Side-chain edits to a nanobody against GrlR

The target was GrlR, a negative regulator of the bacterial type III secretion system.

Target sequence: MREGLYKVQFRTQLGDGAGVFVLCDGRILGGDSIMYFTGAYNDKDGQFTADVHAIRHTASPNNFSVFGADDIHVHLSGTTVGDSGQVIGKADEAPKVDFQAIFSRVADL

Starting nanobody sequence: QVQLVESGGGLVQAEGSLRLSCLVSGDIDDTYIMGWYRQAPGKQREFVARIDLTDSTYYADSVRGRFTISKDNSKKTLYLQMGSLQPEDTAVYYCRLIASGSYWGQGTQVTVSS

Backbone model:
């Protein structure tokens, strides 16, 4: 998985959304219109994993995280091919939420 | 199919109290969040209170300290305990449930007289 800027599209039982993130030096950093996230990733032989901490960045009472909570720890796993990937995820604070996402590279660092 | 039915509204004097209820019926998974919104005549619908999936509660500044949101999962019912009511709290109050879609109740009128 090349370092770079990525776009992501994601979905749970609570809705869908889109965002951007950076992969750089084993770190994953990104966000969407509601949440930002920071964490670490590993990509080995097309096996992608990440652990991210997602926190609400904007007080918007009509907009909700797809996880239904404002401070969560998400564990992601999935596969990558070239500059694209797909993952499933679980949040420690909302274990009933089924997260899925697809992502692809949109720019160099 | 999910249906939300609010009840408990009515006419109350200023400084009074009311308890709103929202009964959830229909076939739905346990993964949802719920909240209360209100709309006064000629105004946009505004957020009042929410319970998230971690059971954390959130309130609009205008009601914090006076209103309490709670739920009873065994009765599939969301509550809003409203205290220290003022004429400015007069509105139609709506229950909202967010899951794979967004669902609204029909609303219940709360009227606070001075």
């Amino acid at each position: 998985m090349r370092e770079g800027l990525y776009k992501v599209q994601f979905r749970t039982q609570l809705g869908d959304g889109a965002g951007v993130f950076v992969l750089c030096d084993g770190r994953i950093l990104g966000g969407d219109s509601i949440m930002y996230f920071t964490g670490a990733y590993n990509d080995k032989d097309g096996q992608f994993t990440a652990d991210v901490h997602a926190i609400r960045h904007t007080a918007s009472p009509n907009n909700f995280s797809v996880f239904g909570a404002d401070d969560i720890h998400v564990h992601l796993s999935g596969t990558t091919v070239g500059d694209s990937g797909q993952v499933i995820g679980k949040a420690d604070e909302a274990p009933k939420v089924d997260f899925q996402a697809i992502f692809s590279r949109v720019a160099d660092l | 199919q999910v249906q939300l039915v609010e009840s408990g509204g009515g006419l109350v004097q200023a400084e009074g109290s009311l308890r709103l209820s929202c009964l959830v019926s229909g076939d739905i998974d346990d993964t949802y969040i719920m909240g209360w919104y209100r709309q006064a005549p000629g105004k946009q619908r505004e957020f009042v209170a929410r319970i998230d999936l971690t059971d954390s509660t959130y309130y609009a500044d205008s009601v914090r300290g006076r209103f309490t949101i709670s739920k009873d999962n065994s009765k599939k019912t969301l509550y809003l305990q409203m205290g220290s009511l003022q004429p400015e709290d007069t509105a139609v109050y709506y229950c909202r449930l967010i899951a794979s879609g967004s669902y609204w109740g029909q609303g219940t009128q709360v009227t606070v007289s001075s």

None of these binders was made or assayed, so all structures and effects on binding are computed predictions.

The first variant changed the binder's isoleucine 98 to leucine, in CDR3, and predicted affinity was lower than for the starting design, which served as the reference. Ile98 had rested against the target's Phe64, whereas the variant could not be placed on the target with confidence. The two side chains are equal in size but branch at different carbons, which suggests that shape mattered beside this aromatic ring.

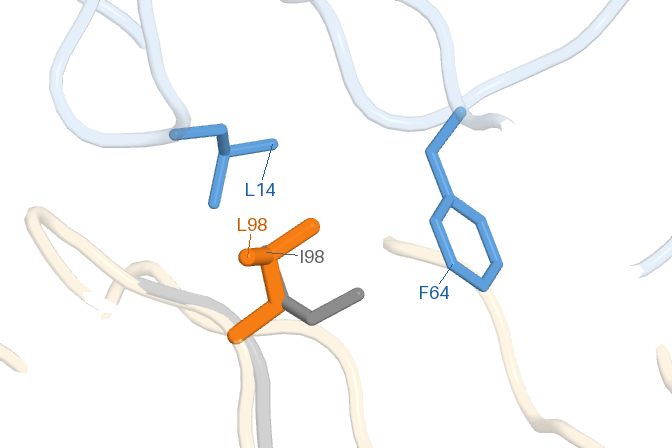
Isoleucine 98 to leucine near the target's Leu14 and Phe64, with the old side chain gray, the new one orange and target residues blue. Only one of the repeated predictions is pictured each time, with dashes for its possible hydrogen bonds; the discussion ignores those that don't recur across predictions.

Changing tyrosine 58 to threonine, in CDR2, left predicted binding essentially unchanged. Tyr58 had lain against the target's Asp70, and the shorter threonine found no lasting partner. Meanwhile, the binder's Arg50 gained a hydrogen bond to the backbone of the target's Pro61. Either the ring contributed little or the new bond offset its loss, and the edit was not kept.

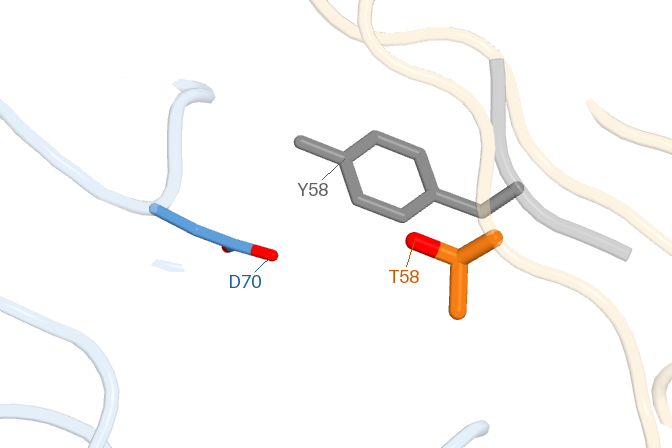
Tyrosine 58 to threonine, shown with the target's Asp70.

The next variant combined arginine 50 to tyrosine and leucine 53 to methionine in CDR2 with arginine 96 to histidine in CDR3, and predicted binding was reduced. In the reference, Arg50 formed a salt bridge with the target's Asp70 and leaned on its Phe64. Leu53 met the target's Gly68 through packing and a hydrogen bond between backbones, while Arg96 only grazed the target. The variant gave no reliable model of the complex. Losing the salt bridge was a plausible cost, but no single edit could be blamed.

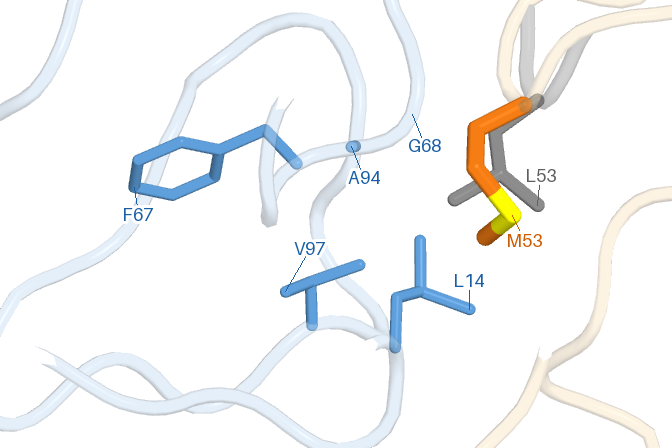
Leucine 53 to methionine among the target's Leu14, Phe67, Gly68, Ala94 and Val97.

Editing threonine 54 to methionine, in CDR2, was predicted to diminish binding. Thr54 had sat against the target's Glu93, and the variant's binding mode was uncertain. A long nonpolar side chain may have been a poor match for a spot beside a carboxylate, which favors contact with water.

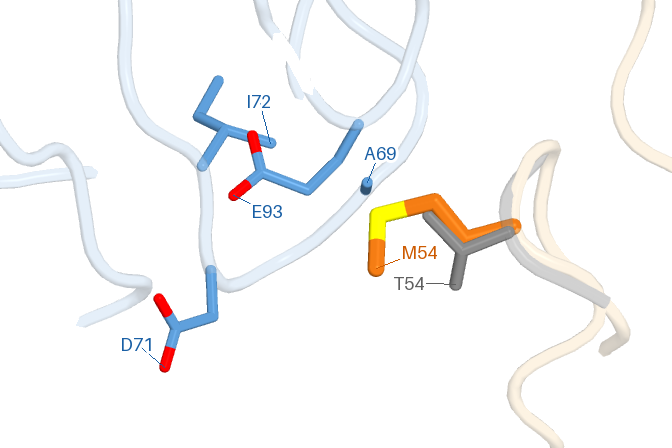
Threonine 54 to methionine beside the target's Ala69, Asp71, Ile72 and Glu93.

With aspartate 52 to asparagine, also in CDR2, predicted affinity was lower. Asp52 had contacted the target's Ala69, but the new model was too uncertain to assign contacts. Asparagine keeps roughly the same shape while removing the charge and adding a hydrogen bond donor, so the carboxylate itself may have mattered.

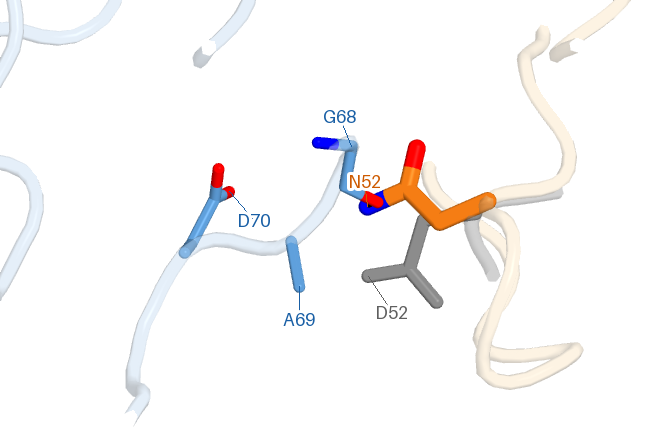
Aspartate 52 to asparagine alongside the target's Gly68, Ala69 and Asp70.

In CDR1, threonine 31 to valine was predicted to boost binding. Thr31 had packed only against the target's Gln13, and valine kept that contact while also reaching the target's Leu14, Lys96 and Val97. The binder's Arg50 gained a hydrogen bond to the target backbone at Pro61. Replacing a hydroxyl with a methyl group probably suited the hydrocarbon surface of these neighbors, including the stem of the lysine. This variant became the reference.

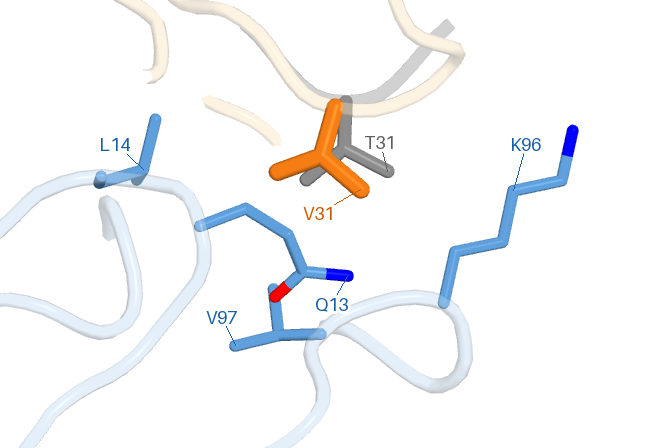
Threonine 31 to valine with the target's Gln13, Leu14, Lys96 and Val97.

Aspartate 29 to leucine, in the same loop, made no appreciable difference to predicted binding. Neither residue engaged the target consistently, which probably explains why so large a change in chemistry had so little effect. Asp29 stayed.

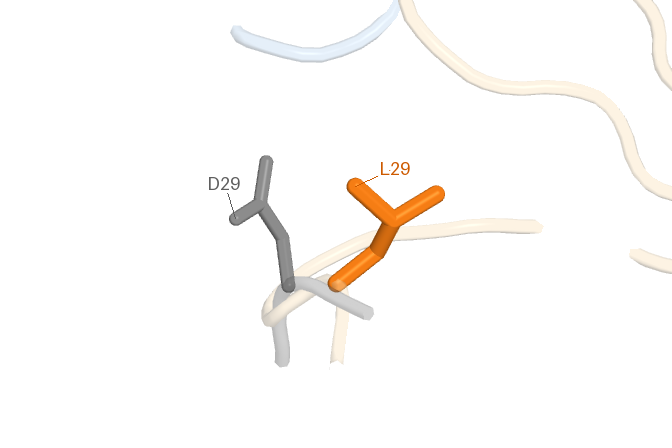
Aspartate 29 to leucine, with no target residue near enough to be drawn.

After the edit of tyrosine 58 to phenylalanine, predicted affinity was about that of the reference. Removing the hydroxyl ended the contact with the target's Asp70. Threonine had given up the same contact without a penalty, so it appeared dispensable. The reference kept its tyrosine.

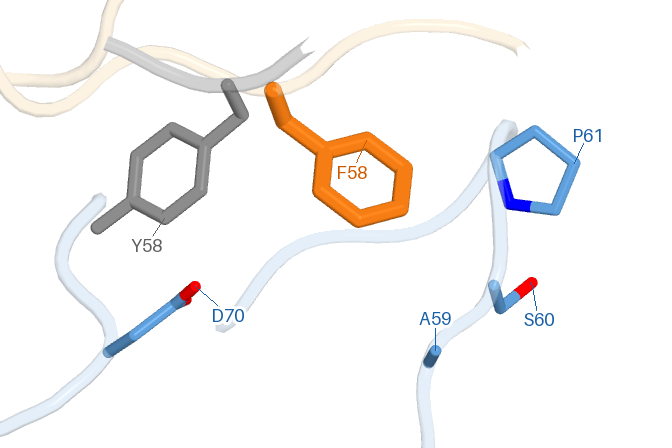
Tyrosine 58 to phenylalanine near the target's Ala59, Ser60, Pro61 and Asp70.

One variant edited all three CDRs, with isoleucine 33 to methionine, leucine 53 to methionine and serine 100 to tyrosine, and its predicted affinity was much lower. Beforehand, Ile33 had touched the target's Phe64, Leu53 had fitted against the target's Gly68 and Ala94, and Ser100 had shared a backbone hydrogen bond with the target's Gln13. No dependable arrangement emerged afterwards. Lengthening three interface side chains together may have disturbed the fit, although their separate effects were unknown.

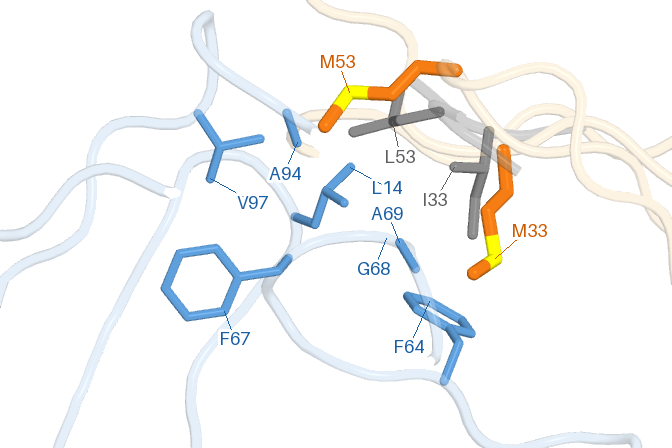
Leucine 53 to methionine and isoleucine 33 to methionine, overlaid on the earlier design's pose near the target's Phe64, Gly68, Ala94 and Val97.

Aspartate 30 to asparagine, arginine 50 to alanine and alanine 99 to valine, again one in each CDR, together reduced predicted binding sharply. In the reference, Asp30 only brushed the target's Lys96, and Ala99 was similarly marginal at the target's Gln13 and Leu14. Arg50 donated a hydrogen bond to the target backbone at Pro61, despite lying near the target's positively charged Arg56. The variant could not be positioned reliably. Truncating the arginine was a reasonable suspect, but that edit was not isolated.

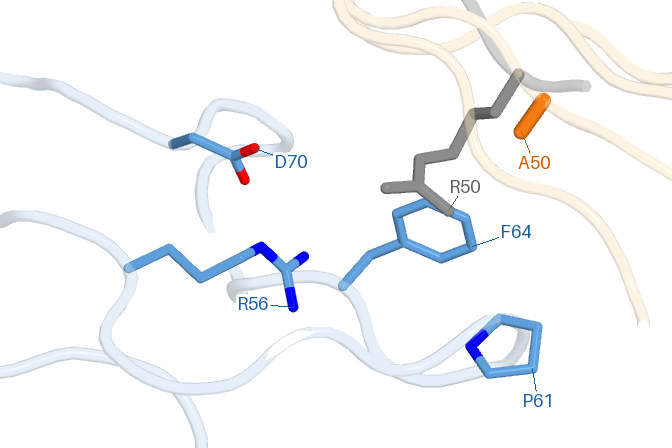
Arginine 50 to alanine amid the target's Arg56, Pro61, Phe64 and Asp70.

On its own, leucine 53 to phenylalanine was predicted to diminish binding greatly. Leu53 had nestled against the target's Gly68 and Ala94, with its backbone bonded to that of the glycine. The variant's placement was unresolved, but a rigid, bulky ring may not have fitted where the two backbones came so close.

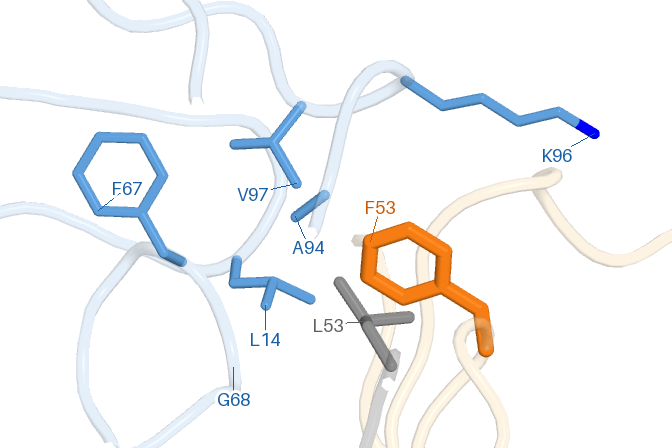
Leucine 53 to phenylalanine with the target's Leu14, Phe67, Gly68, Ala94 and Val97.

Changing threonine 54 to aspartate improved predicted binding. Where threonine had contacted the target's Glu93, aspartate lay against its Ala69. The binder's Arg50 recovered the salt bridge with the target's Asp70 in place of its bond to the target's Pro61, and the binder's Asp52 settled against the target's Gly68. In CDR1, Val31 lost touch with the target's Val97. A short polar residue may have let CDR2 seat more favorably. The variant, carrying Val31 and Asp54, became the reference.

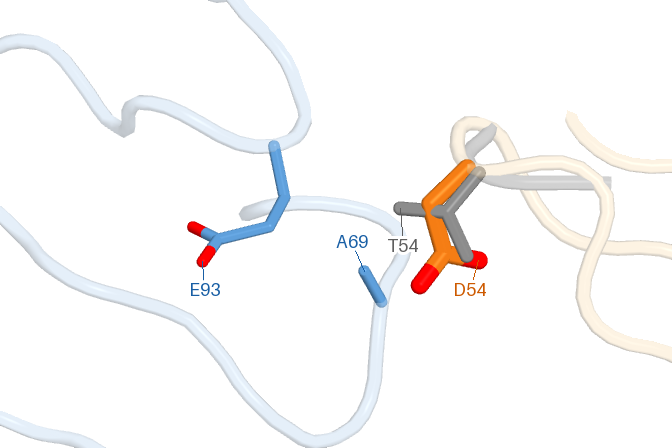
Threonine 54 to aspartate next to the target's Ala69 and Glu93.

Predicted affinity was lower when aspartate 52 to glutamine was combined with arginine 96 to histidine and alanine 99 to tyrosine. Gln52 stayed against the target's Gly68 and replaced a like-charge encounter with the target's Asp70 by a hydrogen bond. His96 lost the arginine's faint contacts, and Tyr99 hardly reached the target's Gln13. Although the binder's Ile33 and Arg50 gained contacts, Arg50 lost its salt bridge, and framework Tyr37 lost a hydrogen bond to the target backbone at Pro61. These losses may have outweighed the local gain, whichever edit caused them.

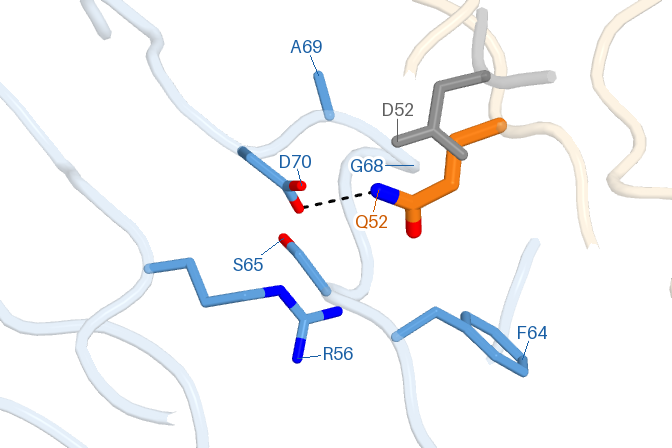
Aspartate 52 to glutamine near the target's Arg56, Phe64, Gly68 and Asp70.

Leucine 53 to methionine, tyrosine 59 to methionine and alanine 99 to asparagine jointly left predicted binding about the same. Met53 preserved the interactions with the target's Gly68 and touched its Val97 instead of Ala94, so a flexible chain seemed tolerable here. Position 59, in CDR2, had no steady partner before or after, and Asn99 remained peripheral. The binder gained contacts from Asp54 to the target's Glu93 and from Tyr58 to the target's Asp70, while its Arg50 came off the target's Phe64. None of the edits was retained.

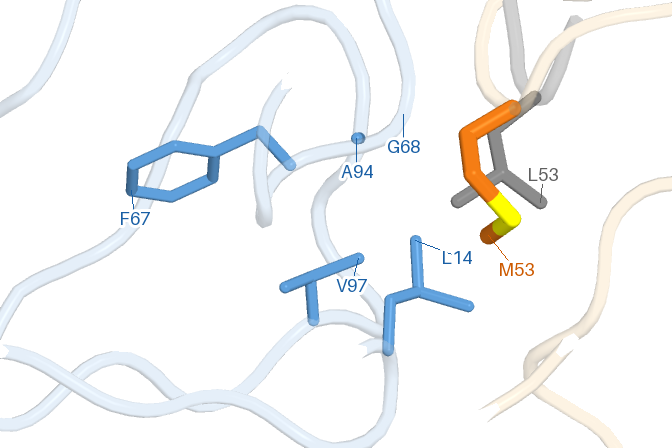
Leucine 53 to methionine, drawn with the target's Leu14, Phe67, Gly68, Ala94 and Val97.

Serine 100 to tyrosine, alone in CDR3, reduced predicted binding. The backbone bond to the target's Gln13 survived, and the tyrosine added a hydrogen bond to the target's Arg11. The binder's Ile33 and Tyr58 also gained contacts, but its Arg50 lost the salt bridge and its Leu53 left the target's Ala94. Accommodating the ring may have cost more across the interface than the new interactions returned.

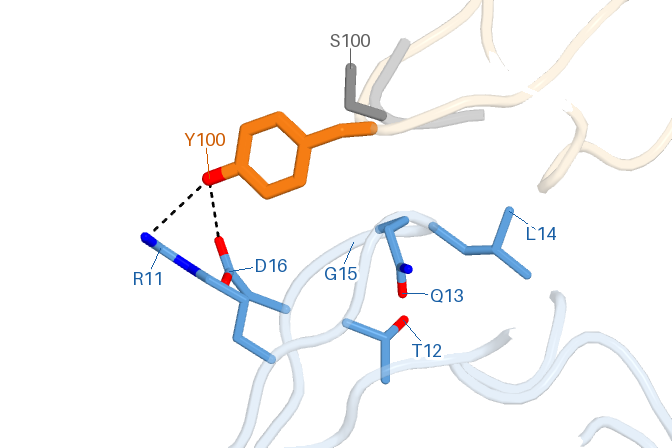
Serine 100 to tyrosine along the target's stretch from Arg11 to Asp16.

For the single edit of alanine 99 to asparagine, predicted binding was effectively unchanged. Both residues merely skimmed the target around Gln13 and Leu14, suggesting that this CDR3 position contributed little. The binder's Asp54 picked up a contact with the target's Glu93 without evident benefit, and Ala99 remained.

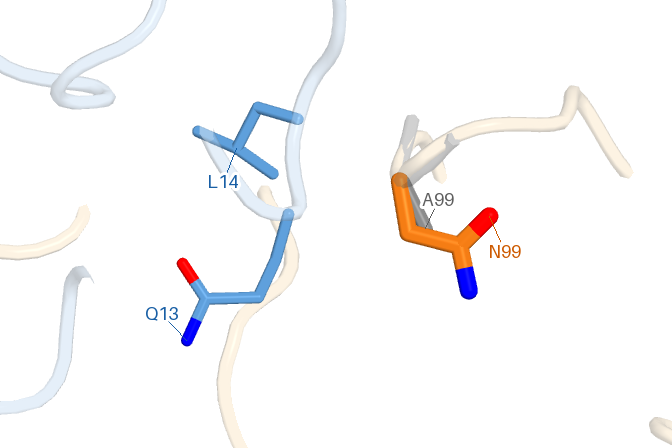
Alanine 99 to asparagine beside the target's Gln13 and Leu14.

A variant with aspartate 29 to serine, aspartate 54 to serine and alanine 99 to serine roughly matched the reference in predicted affinity. Ser29 made no stable contact, Ser99 stayed at the margin, and Ser54 lay against the target's Glu93 rather than its Ala69. The binder's Asp52 and Leu53 lost some packing, and its Ser100 lost the backbone bond, so the contacts did not explain the even result. It hinted that position 54 needed a small polar residue more than a charge. The reference was kept.

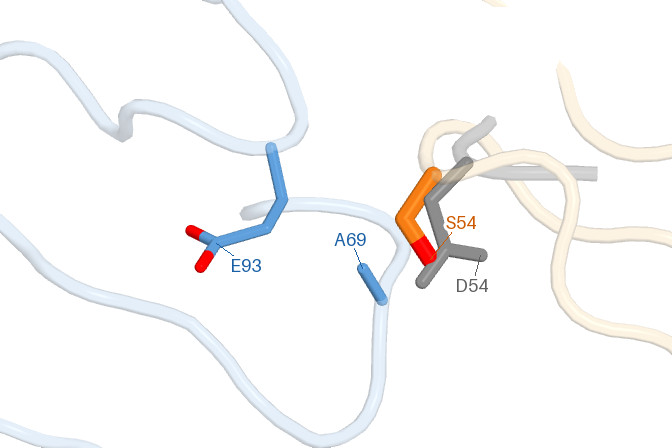
Aspartate 54 to serine with the target's Ala69 and Glu93.

Editing aspartate 52 to serine gave a far lower predicted affinity. Asp52 had pressed against the target's Gly68, whereas serine scarcely reached that residue or the adjacent Ala69. The binder's Tyr37 also lost its bond to the target's Pro61. Since the asparagine and glutamine variants had fallen behind too, aspartate's combination of size and charge may have helped to position CDR2, despite the nearby negative charge of the target's Asp70.

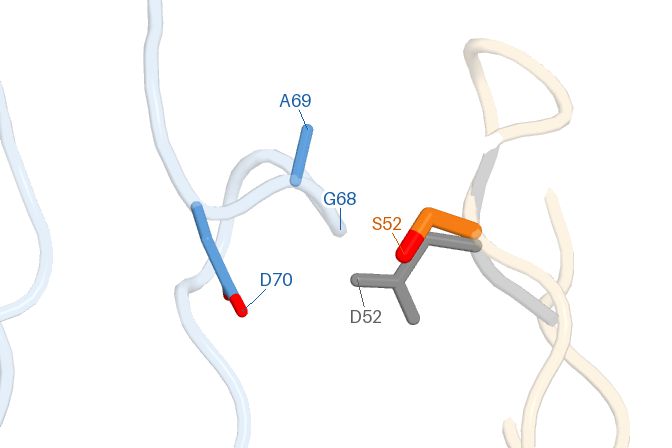
Aspartate 52 to serine near the target's Gly68, Ala69 and Asp70.

Together, isoleucine 33 to methionine, serine 56 to lysine and serine 100 to tyrosine were predicted to boost binding. Met33 covered the target's Phe64 and Gly68 as isoleucine had, and position 56, in CDR2, made no persistent contact with either side chain. Tyr100 gave up the backbone bond to the target's Gln13, lay over its Gly15 and hydrogen bonded to its Asp16. The binder's Leu53 lost contact with the target's Ala94. Glycine leaves backbone exposed, which can suit a flat ring, yet Tyr100 had been unfavorable alone, and also with Met33 and Met53 on an earlier reference. The gain therefore could not be assigned to one edit, and all three were carried forward.

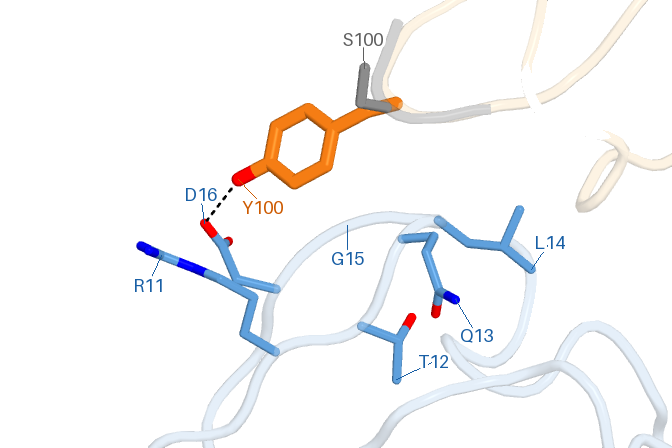
Serine 100 to tyrosine, shown with the target's Arg11, Gln13, Gly15 and Asp16.

This last variant was the best overall, differing from the start by Val31, Met33, Asp54, Lys56 and Tyr100. Its predicted affinity was much higher than that of the starting design, although confidence in the modelled interface was only moderate.

Final nanobody sequence: QVQLVESGGGLVQAEGSLRLSCLVSGDIDDVYMMGWYRQAPGKQREFVARIDLDDKTYYADSVRGRFTISKDNSKKTLYLQMGSLQPEDTAVYYCRLIAYGSYWGQGTQVTVSS

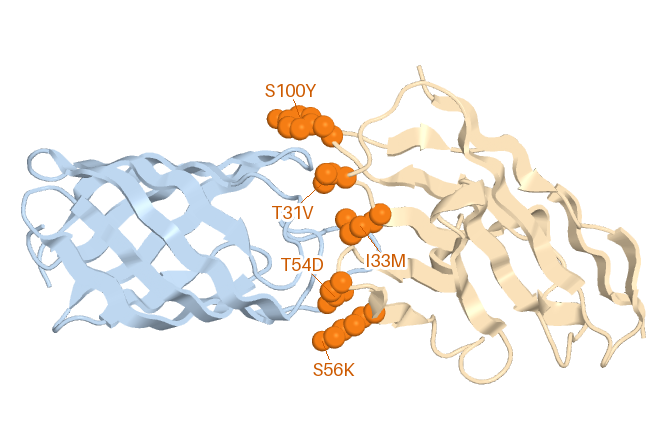
The whole final complex, with the target pale blue, the binder pale orange and the side chains that differ from the start as orange spheres.

The predictions favored a binder fitted closely to the target's segment from Pro61 to Asp70. The binder's framework Tyr37 and Phe47 met the target's Pro61, and the binder's Arg96 hydrogen bonded to the target's Asn62. Nonpolar side chains at binder positions 33 and 98 covered the target's Phe64, with isoleucine preferred over leucine at 98. In CDR2, the favored pattern was arginine at 50 to pair with the target's Asp70, aspartate at 52, leucine or possibly methionine at 53, and a short polar residue, notably aspartate, at 54.

Beyond that core, the models preferred a small nonpolar valine at binder position 31 against the target's Gln13, Leu14 and Lys96, with the binder's Asp30 forming a salt bridge to that lysine. Tyrosine at 100 was favored only in company with Met33 and Lys56, while binder positions 29, 58 and 99 tolerated the single edits tried. The predictions argued against an aromatic ring at 53, a long nonpolar chain at 54, replacing Asp52 and, on the weaker evidence of combined edits, giving up Arg50.